A nanobody against a DUF2277 domain-containing protein

The nanobody covers a mostly helical surface of its target, a DUF2277 domain-containing protein. Acidic side chains and arginines lie here alongside small nonpolar residues.

Target sequence: MCRNIKPLFNFDPPATDEEVRDAALQFVRKLSGTTKPSERNEAAFERAVDSIAACARELLDALETSQPPRNREEVAARARERSAMRFA

Starting nanobody sequence: QVQLQESGGGLVMTGGSLRLSCAVSGRTSSPFAVAWFRQAPGKEREFVSGMQVISGRTYSADSVKDRFTISRDKTKNTVYLQMNSLKPEDTAVYYCAASTRFIGYSILDEDAYDYWGQGTQVTVSS

Here is the predicted structure of the unmutated complex.
């Protein structure tokens, strides 16, 4: 799993279409070994990203939890705090 | 490079039913989302019903939720809108729309769709 893909489940507001697609894009970049497809491969690359995003959205919508929704600012603040501790 | 062609519109009495069809052609890949919008005279175009194609999940405007059903026949690459219990306020031009890109919660937003049909008139008389 790529470390640049963050959890998207159980946020308020819910993960946006852009957030879901960005996660799928990072996954496809990792699998294909490329950041930007050649023109010849663009259609296949973009189809894969969009297809994976659609499946990911279905998963996120089907998951259930008793935990309260997370706050994006709180999660970001904790990530910055952890990073500062590791590099301090 | 996707082409959409609506059919099935016409004149119908209040309480009647119609089924609209939208033939999808021009690509070998299925769209990611399909939807019906409508525009009554003097009003802005509004969302009626939509489907996320991969999951099959459907969405409908509250005003039509229990009366209209979107469906899709994958083998014919055709999208349908079954309209029951029609009312005069359902009179409008109905448009089929499709997206070749991922659409999740933006399914209600007409700006999320990149392909549109020319529309078919539905008229509901008293």
């Amino acid at each position: 799993m790529c470390r640049n893909i963050k959890p998207l489940f159980n946020f308020d507001p819910p993960a946006t279409d852009e957030e879901v697609r960005d996660a799928a894009l990072q996954f496809v970049r990792k699998l294909s070994g490329t950041t930007k497809p050649s023109e010849r491969n663009e259609a296949a690359f973009e189809r894969a990203v969009d297809s994976i995003a659609a499946c990911a959205r279905e998963l996120l919508d089907a998951l259930e939890t008793s935990q309260p929704p997370r706050n994006r600012e709180e999660v970001a603040a904790r990530a910055r705090e952890r990073s500062a501790m590791r590099f301090a | 490079q996707v082409q959409l062609q609506e059919s099935g519109g016409g004149l119908v009495m209040t309480g009647g039913s119609l089924r609209l069809s939208c033939a999808v052609s021009g690509r070998t890949s299925s769209p990611f989302a399909v939807a019906w919008f409508r525009q009554a005279p003097g009003k802005e175009r509004e969302f009626v019903s939509g489907m996320q194609v991969i999951s099959g999940r459907t969405y409908s405007a509250d005003s039509v939720k229990d009366r209209f059903t979107i469906s899709r026949d994958k083998t014919k690459n055709t999208v349908y809108l079954q309209m029951n219990s029609l009312k005069p306020e359902d009179t409008a031009v109905y448009y089929c729309a499709a997206s070749t890109r991922f659409i999740g919660y933006s399914i209600l937003d007409e700006d999320a769709y990149d392909y549109w049909g020319q529309g078919t008139q539905v008229t509901v008389s008293s």

Numbering runs sequentially along each chain and follows no antibody scheme. All structures are computed, and each outcome comes from comparing predicted interfaces, with nothing measured.

At the start, the binder's CDR1 loop lies against target Arg47, Asp50 and Ser51, while CDR2 meets target Glu58 and Asp61. CDR3 reaches from target Asp17 across to the helical stretch running from Asp50 to Asp61. Each candidate is made from the current lead, initially the starting nanobody, and compared with it.

1. Problem: Is Y105D+I107F predicted to bind less well than the current lead? Solution: Yes, far less well. Binder Tyr105 in CDR3 rests against target Pro14, Arg57 and Asp61, hydrogen-bonding to the last, while binder Ile107 has no consistent partner. Aspartate would remove the ring and put negative charge near target Asp17 and Asp61. This is a plausible cause, though the two substitutions are not tested separately.

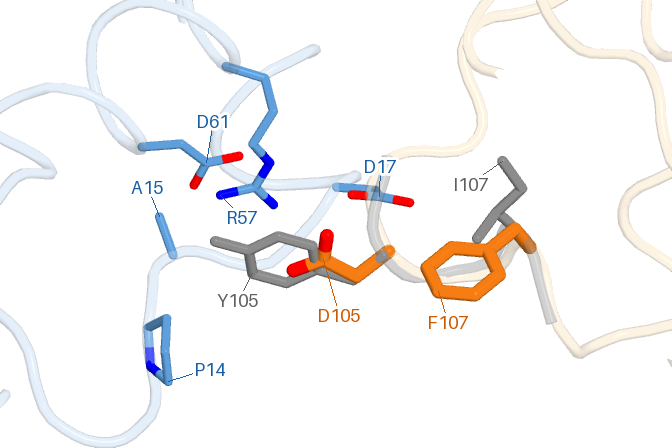
Y105D+I107F is overlaid on the earlier pose near target Asp17, Arg57 and Asp61, with old side chains gray, new ones orange and target residues blue. Here and below, any dashes link polar atoms that lie close in one sampled model; some don't hold up in repeat predictions, and the text doesn't count them.

2. Problem: This candidate carries S106D. What happens to binding? Solution: Predicted binding decreases. Binder Ser106 in CDR3 hydrogen-bonds to target Asp17. The candidate has no reliably modelled position on the target, but replacing a hydroxyl with a carboxylate probably turns that attraction into repulsion.

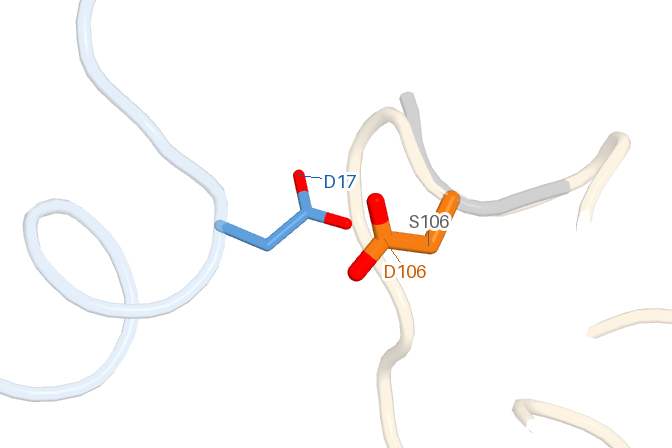
S106D is overlaid on the earlier pose beside target Asp17.

3. Problem: In which direction does F102N+G104K move binding, if at all? Solution: Steeply downward, in the prediction. Binder Phe102 in CDR3 nestles among target Asp17, Val20, Asp50, Ala53, Ala54 and Arg57, and binder Gly104 makes a backbone hydrogen bond to target Asp17. Asparagine probably covers the valine and alanines poorly, and lysine may crowd the loop.

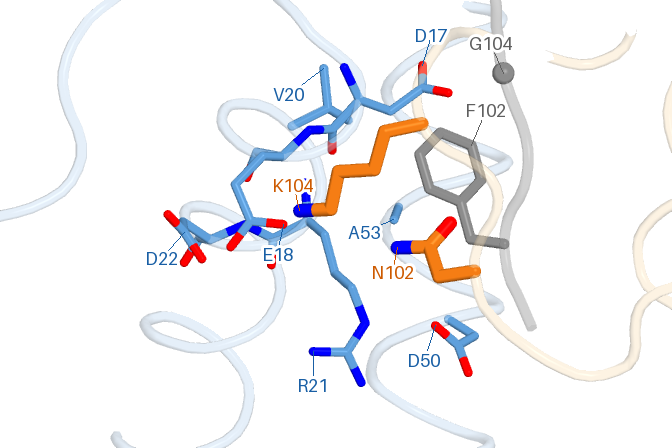
F102N+G104K is overlaid on the earlier pose near target Asp17, Val20, Asp50 and Ala53.

4. Problem: Suppose the binder gains S30Y+F102P. What would binding do? Solution: It is expected to weaken greatly. Binder Ser30 in CDR1 makes a backbone hydrogen bond to target Arg47, which tyrosine could in principle keep. Proline removes the aromatic ring at 102 and constrains the backbone, making it the likelier cause.

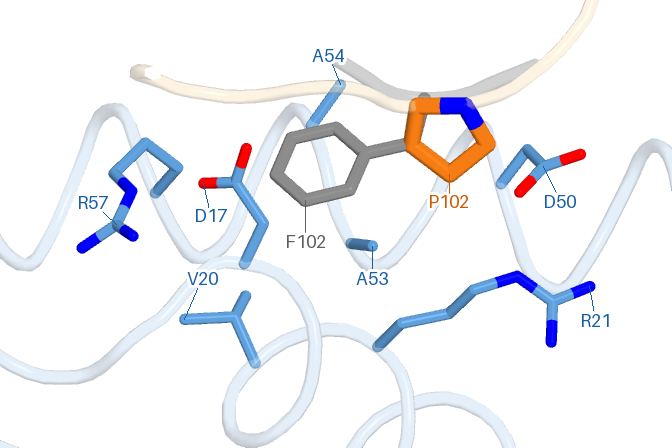
F102P is overlaid on the earlier pose near target Val20, Ala53 and Ala54.

5. Problem: Does S55N+Y105D bind less well than the current lead? Solution: Yes, predicted binding is much weaker. Binder Ser55 in CDR2 touches target Glu58, and asparagine may fit differently there. The shared substitution with candidate 1 casts more suspicion on Y105D.

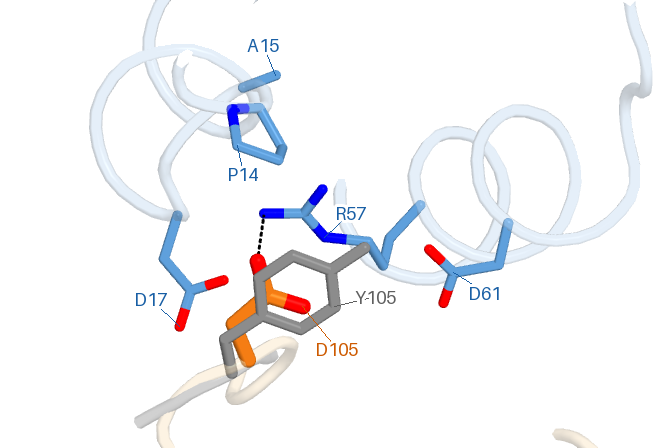
Y105D is shown with target Pro14, Asp17, Arg57 and Asp61.

6. Problem: R57K+I103Y goes into the binder. What happens to binding? Solution: Predicted binding falls. Binder Arg57 in CDR2 forms a salt bridge with target Asp61, and binder Ile103 in CDR3 only grazes target Asp17. Lysine keeps the charge with less reach, and tyrosine adds bulk, but the contacts do not settle which matters.

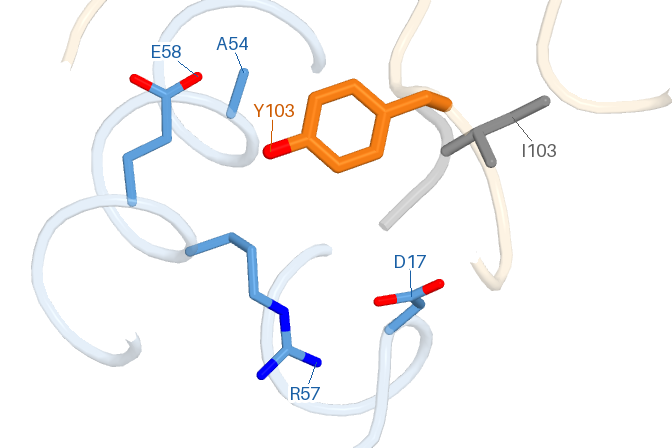
I103Y is shown with target Asp17, Ala54, Arg57 and Glu58.

7. Problem: Which way, if any, does R101L+F102G shift binding? Solution: Far downward, as modelled. Leucine cannot keep the salt bridge from binder Arg101 in CDR3 to target Asp50, and glycine leaves nothing to cover the nonpolar patch. Either loss could account for the result.

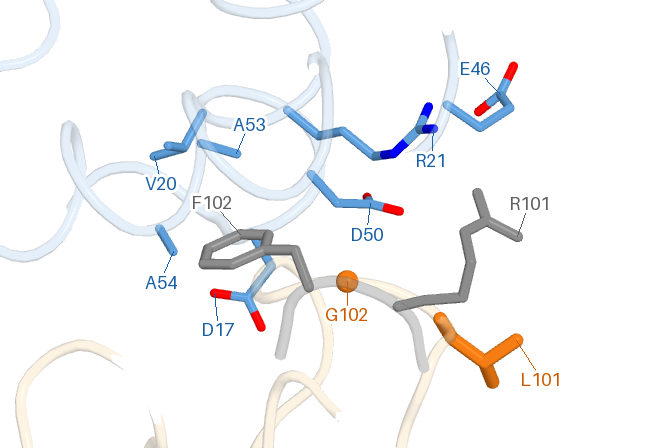
R101L+F102G is overlaid on the earlier pose near target Val20, Arg21, Asp50 and Ala53.

8. Problem: Suppose F102W is introduced alone. What would binding do? Solution: It is predicted to improve, and this candidate becomes the current lead. Binder Trp102 keeps the phenylalanine's packing partners and also reaches target Arg21. Backbone hydrogen bonds from binder Gly104 and Ser106 to target Asp17 disappear, as do the one from position 102 to target Asp50 and binder Tyr105's contact with target Pro14. The broader ring apparently outweighs these losses.

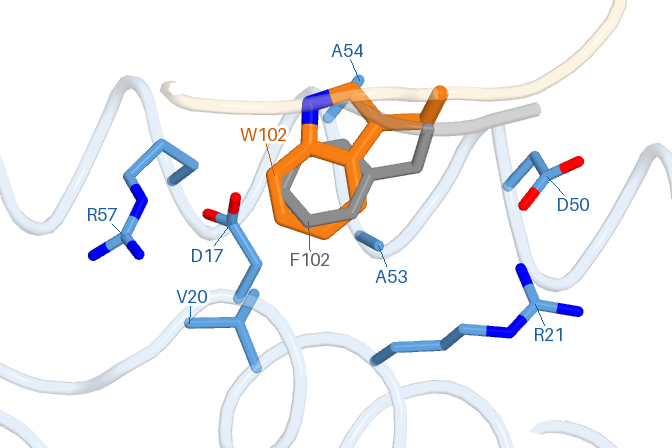
F102W is shown with target Val20, Arg21, Ala53 and Ala54.

9. Problem: Is R57T+Y105D expected to bind less well than the current lead? Solution: Yes, by a wide margin. Binder Arg57 now only brushes target Glu58, whereas binder Tyr105 lies against target Arg57 and Asp61 and hydrogen-bonds to both. Losing the tyrosine again seems the greater cost.

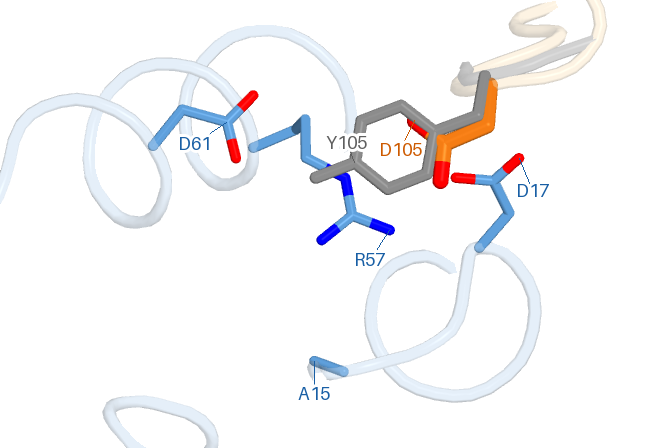
Y105D is overlaid on the earlier pose near target Asp17, Arg57 and Asp61.

10. Problem: This candidate carries R101E+W102Y. What happens to binding? Solution: Predicted binding drops sharply. Binder Arg101 sits near the like-charged target Arg21, so glutamate might seem helpful, but target Asp50 is also nearby and could repel it. Tyrosine meanwhile offers less surface than tryptophan, and the two effects cannot be separated.

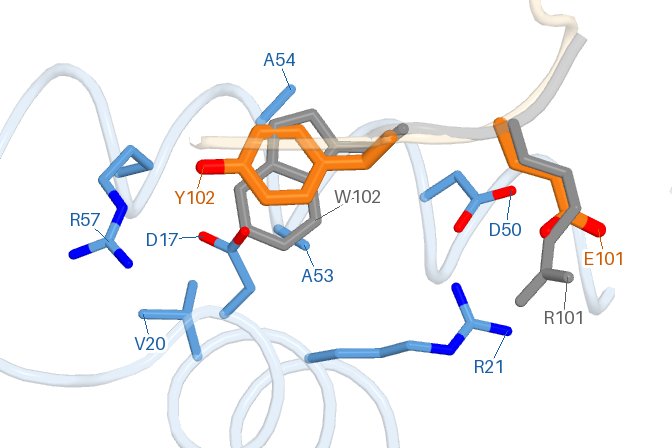
R101E+W102Y is overlaid on the earlier pose near target Val20, Arg21 and Asp50.

11. Problem: What is the direction of any binding change with S55R+W102I? Solution: Strongly downward, in the prediction. Binder Ser55 now hydrogen-bonds to target Glu58, where arginine would suit the charge but may be too long. Isoleucine at 102 is nonpolar, yet probably cannot replace a broad, flat ring.

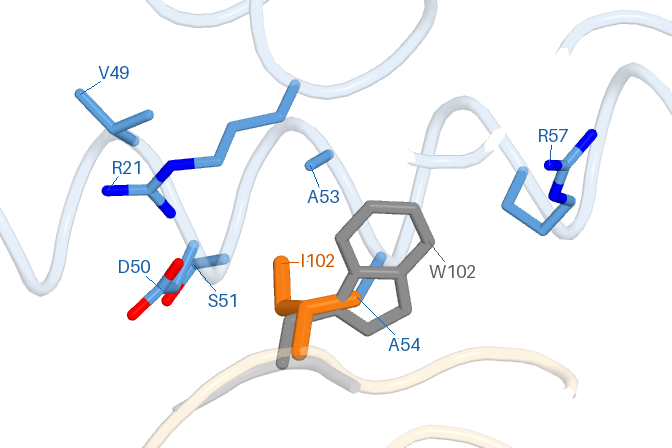
W102I is overlaid on the earlier pose near target Arg21, Asp50, Ala53 and Ala54.

12. Problem: Suppose the binder gains S106Y. How would binding respond? Solution: It is predicted to weaken greatly. Binder Ser106 makes only slight contact with target Asp17 in the current lead, so lost contacts explain little. Together with S106D, this suggests that the loop needs a small, neutral residue here.

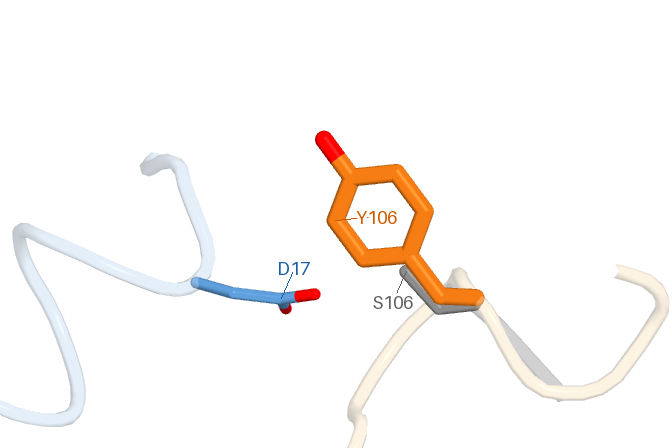
S106Y is shown beside target Asp17.

13. Problem: Does S29D+I54L bind less well than the current lead? Solution: No, it is predicted to bind better, and both substitutions are carried forward. Binder Asp29 in CDR1 keeps the serine's contact with target Arg47 and adds a salt bridge. In CDR2, Ile54 rests on target Ser51, while its replacement only skims target Ser51 and Ala54. The charge pair is the likelier benefit, though it is not isolated.

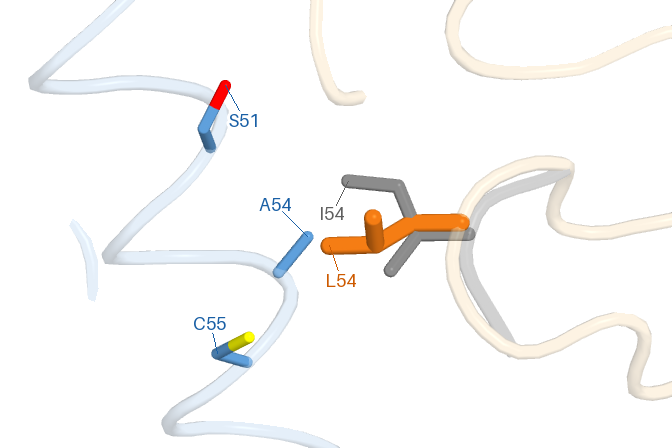
I54L is shown with target Ser51, Ala54 and Cys55.

14. Problem: S30D+Q52R goes into the binder. What happens to binding? Solution: Predicted binding increases, making this the current lead. Binder Asp30 keeps the backbone hydrogen bond to target Arg47. In CDR2, Gln52 hardly reaches target Glu58, but Arg52 forms salt bridges with target Glu58 and Asp61, which may outweigh its closeness to target Arg57. Binder Phe32 and Leu54 also settle against target Ala54, and the leucine against target Cys55. Neither substitution can claim the gain alone.

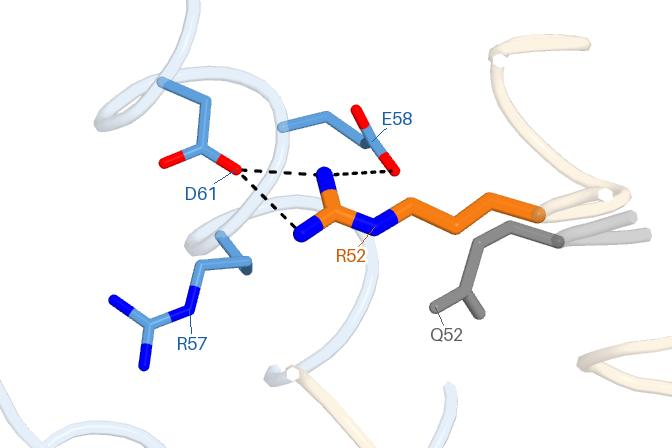
Q52R is shown with target Arg57, Glu58 and Asp61.

15. Problem: Which way, if any, does D30W+W102L move binding? Solution: Sharply downward, as computed. Tryptophan at binder position 30 replaces a negative charge with bulk near target Arg47. Leucine at 102 probably covers less of the patch than the ring does, echoing the isoleucine candidate.

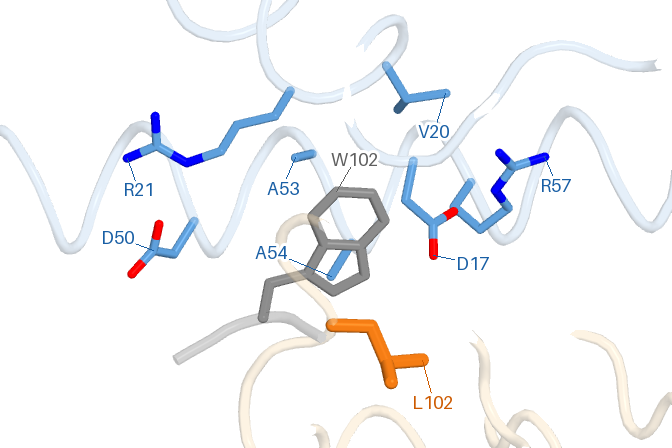
W102L is shown with target Val20, Arg21, Ala53 and Ala54.

16. Problem: Suppose W102P+Y105D is introduced. What would binding do? Solution: It is expected to become much weaker. Both CDR3 rings that lie against the target are removed, along with the tyrosine's hydrogen bonds to target Arg57 and Asp61. That may be why no dependable bound arrangement emerges.

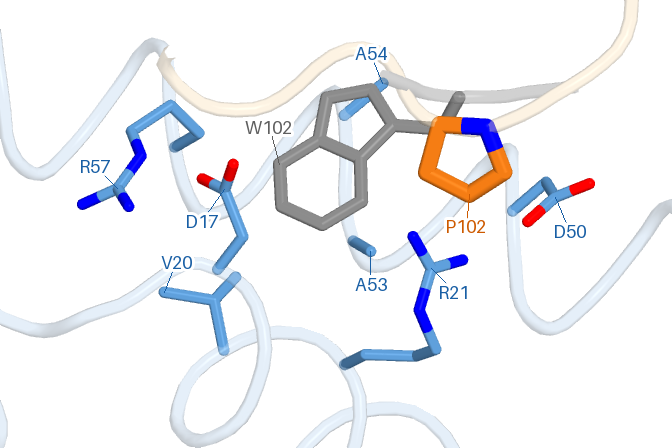
W102P is overlaid on the earlier pose near target Val20, Arg21, Ala53 and Arg57.

17. Problem: Is R101T predicted to bind less well than the current lead? Solution: Yes, far less well. Binder Arg101 lies against target Asp50 and forms a salt bridge with it, which short, neutral threonine cannot do. This single substitution suggests that the pairing matters more than relief from repulsion by target Arg21.

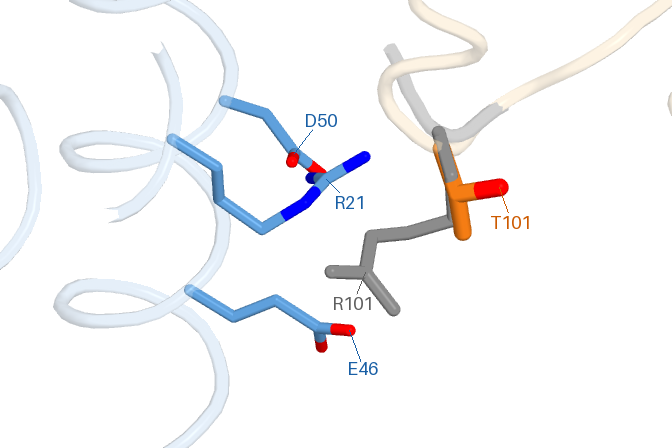
R101T is overlaid on the earlier pose near target Arg21, Glu46 and Asp50.

The best design overall is candidate 14, which carries S29D+S30D+Q52R+I54L+F102W. It is predicted to bind far better than the starting nanobody, and its interface is modelled with moderate confidence.

Final sequence: QVQLQESGGGLVMTGGSLRLSCAVSGRTDDPFAVAWFRQAPGKEREFVSGMRVLSGRTYSADSVKDRFTISRDKTKNTVYLQMNSLKPEDTAVYYCAASTRWIGYSILDEDAYDYWGQGTQVTVSS

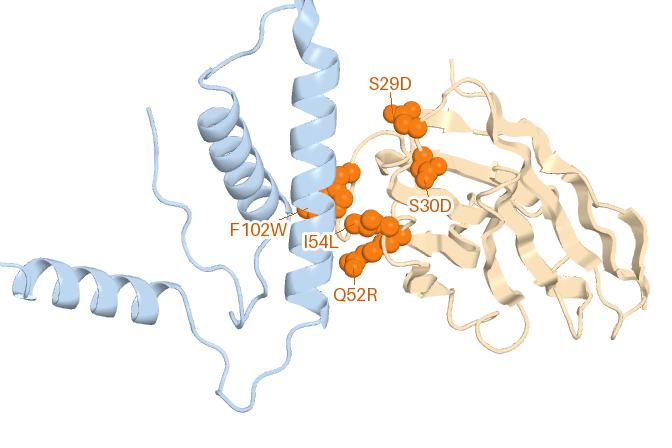
The final complex is shown with the target pale blue, the binder pale orange and side chains that differ from the start as orange spheres.

The predictions favor a binder anchored by CDR3. Position 102 suits a broad aromatic ring, preferably tryptophan, over target Val20, Ala53 and Ala54. Beside it, arginine at 101 pairs with target Asp50, and tyrosine at 105 meets target Arg57 and Asp61. Complementary charges appear to help around this core, with aspartate at binder 29 facing target Arg47 and arginine at binder 52 facing target Glu58 and Asp61, although each is tested only in a pair. Binder Phe32 and Leu54 add nonpolar contact along the helix.

The predictions disfavor replacing binder Arg101 and placing an acidic or bulky residue at 106. On the less direct evidence of paired substitutions, they also disfavor aspartate at 105 and small or nonaromatic side chains at 102.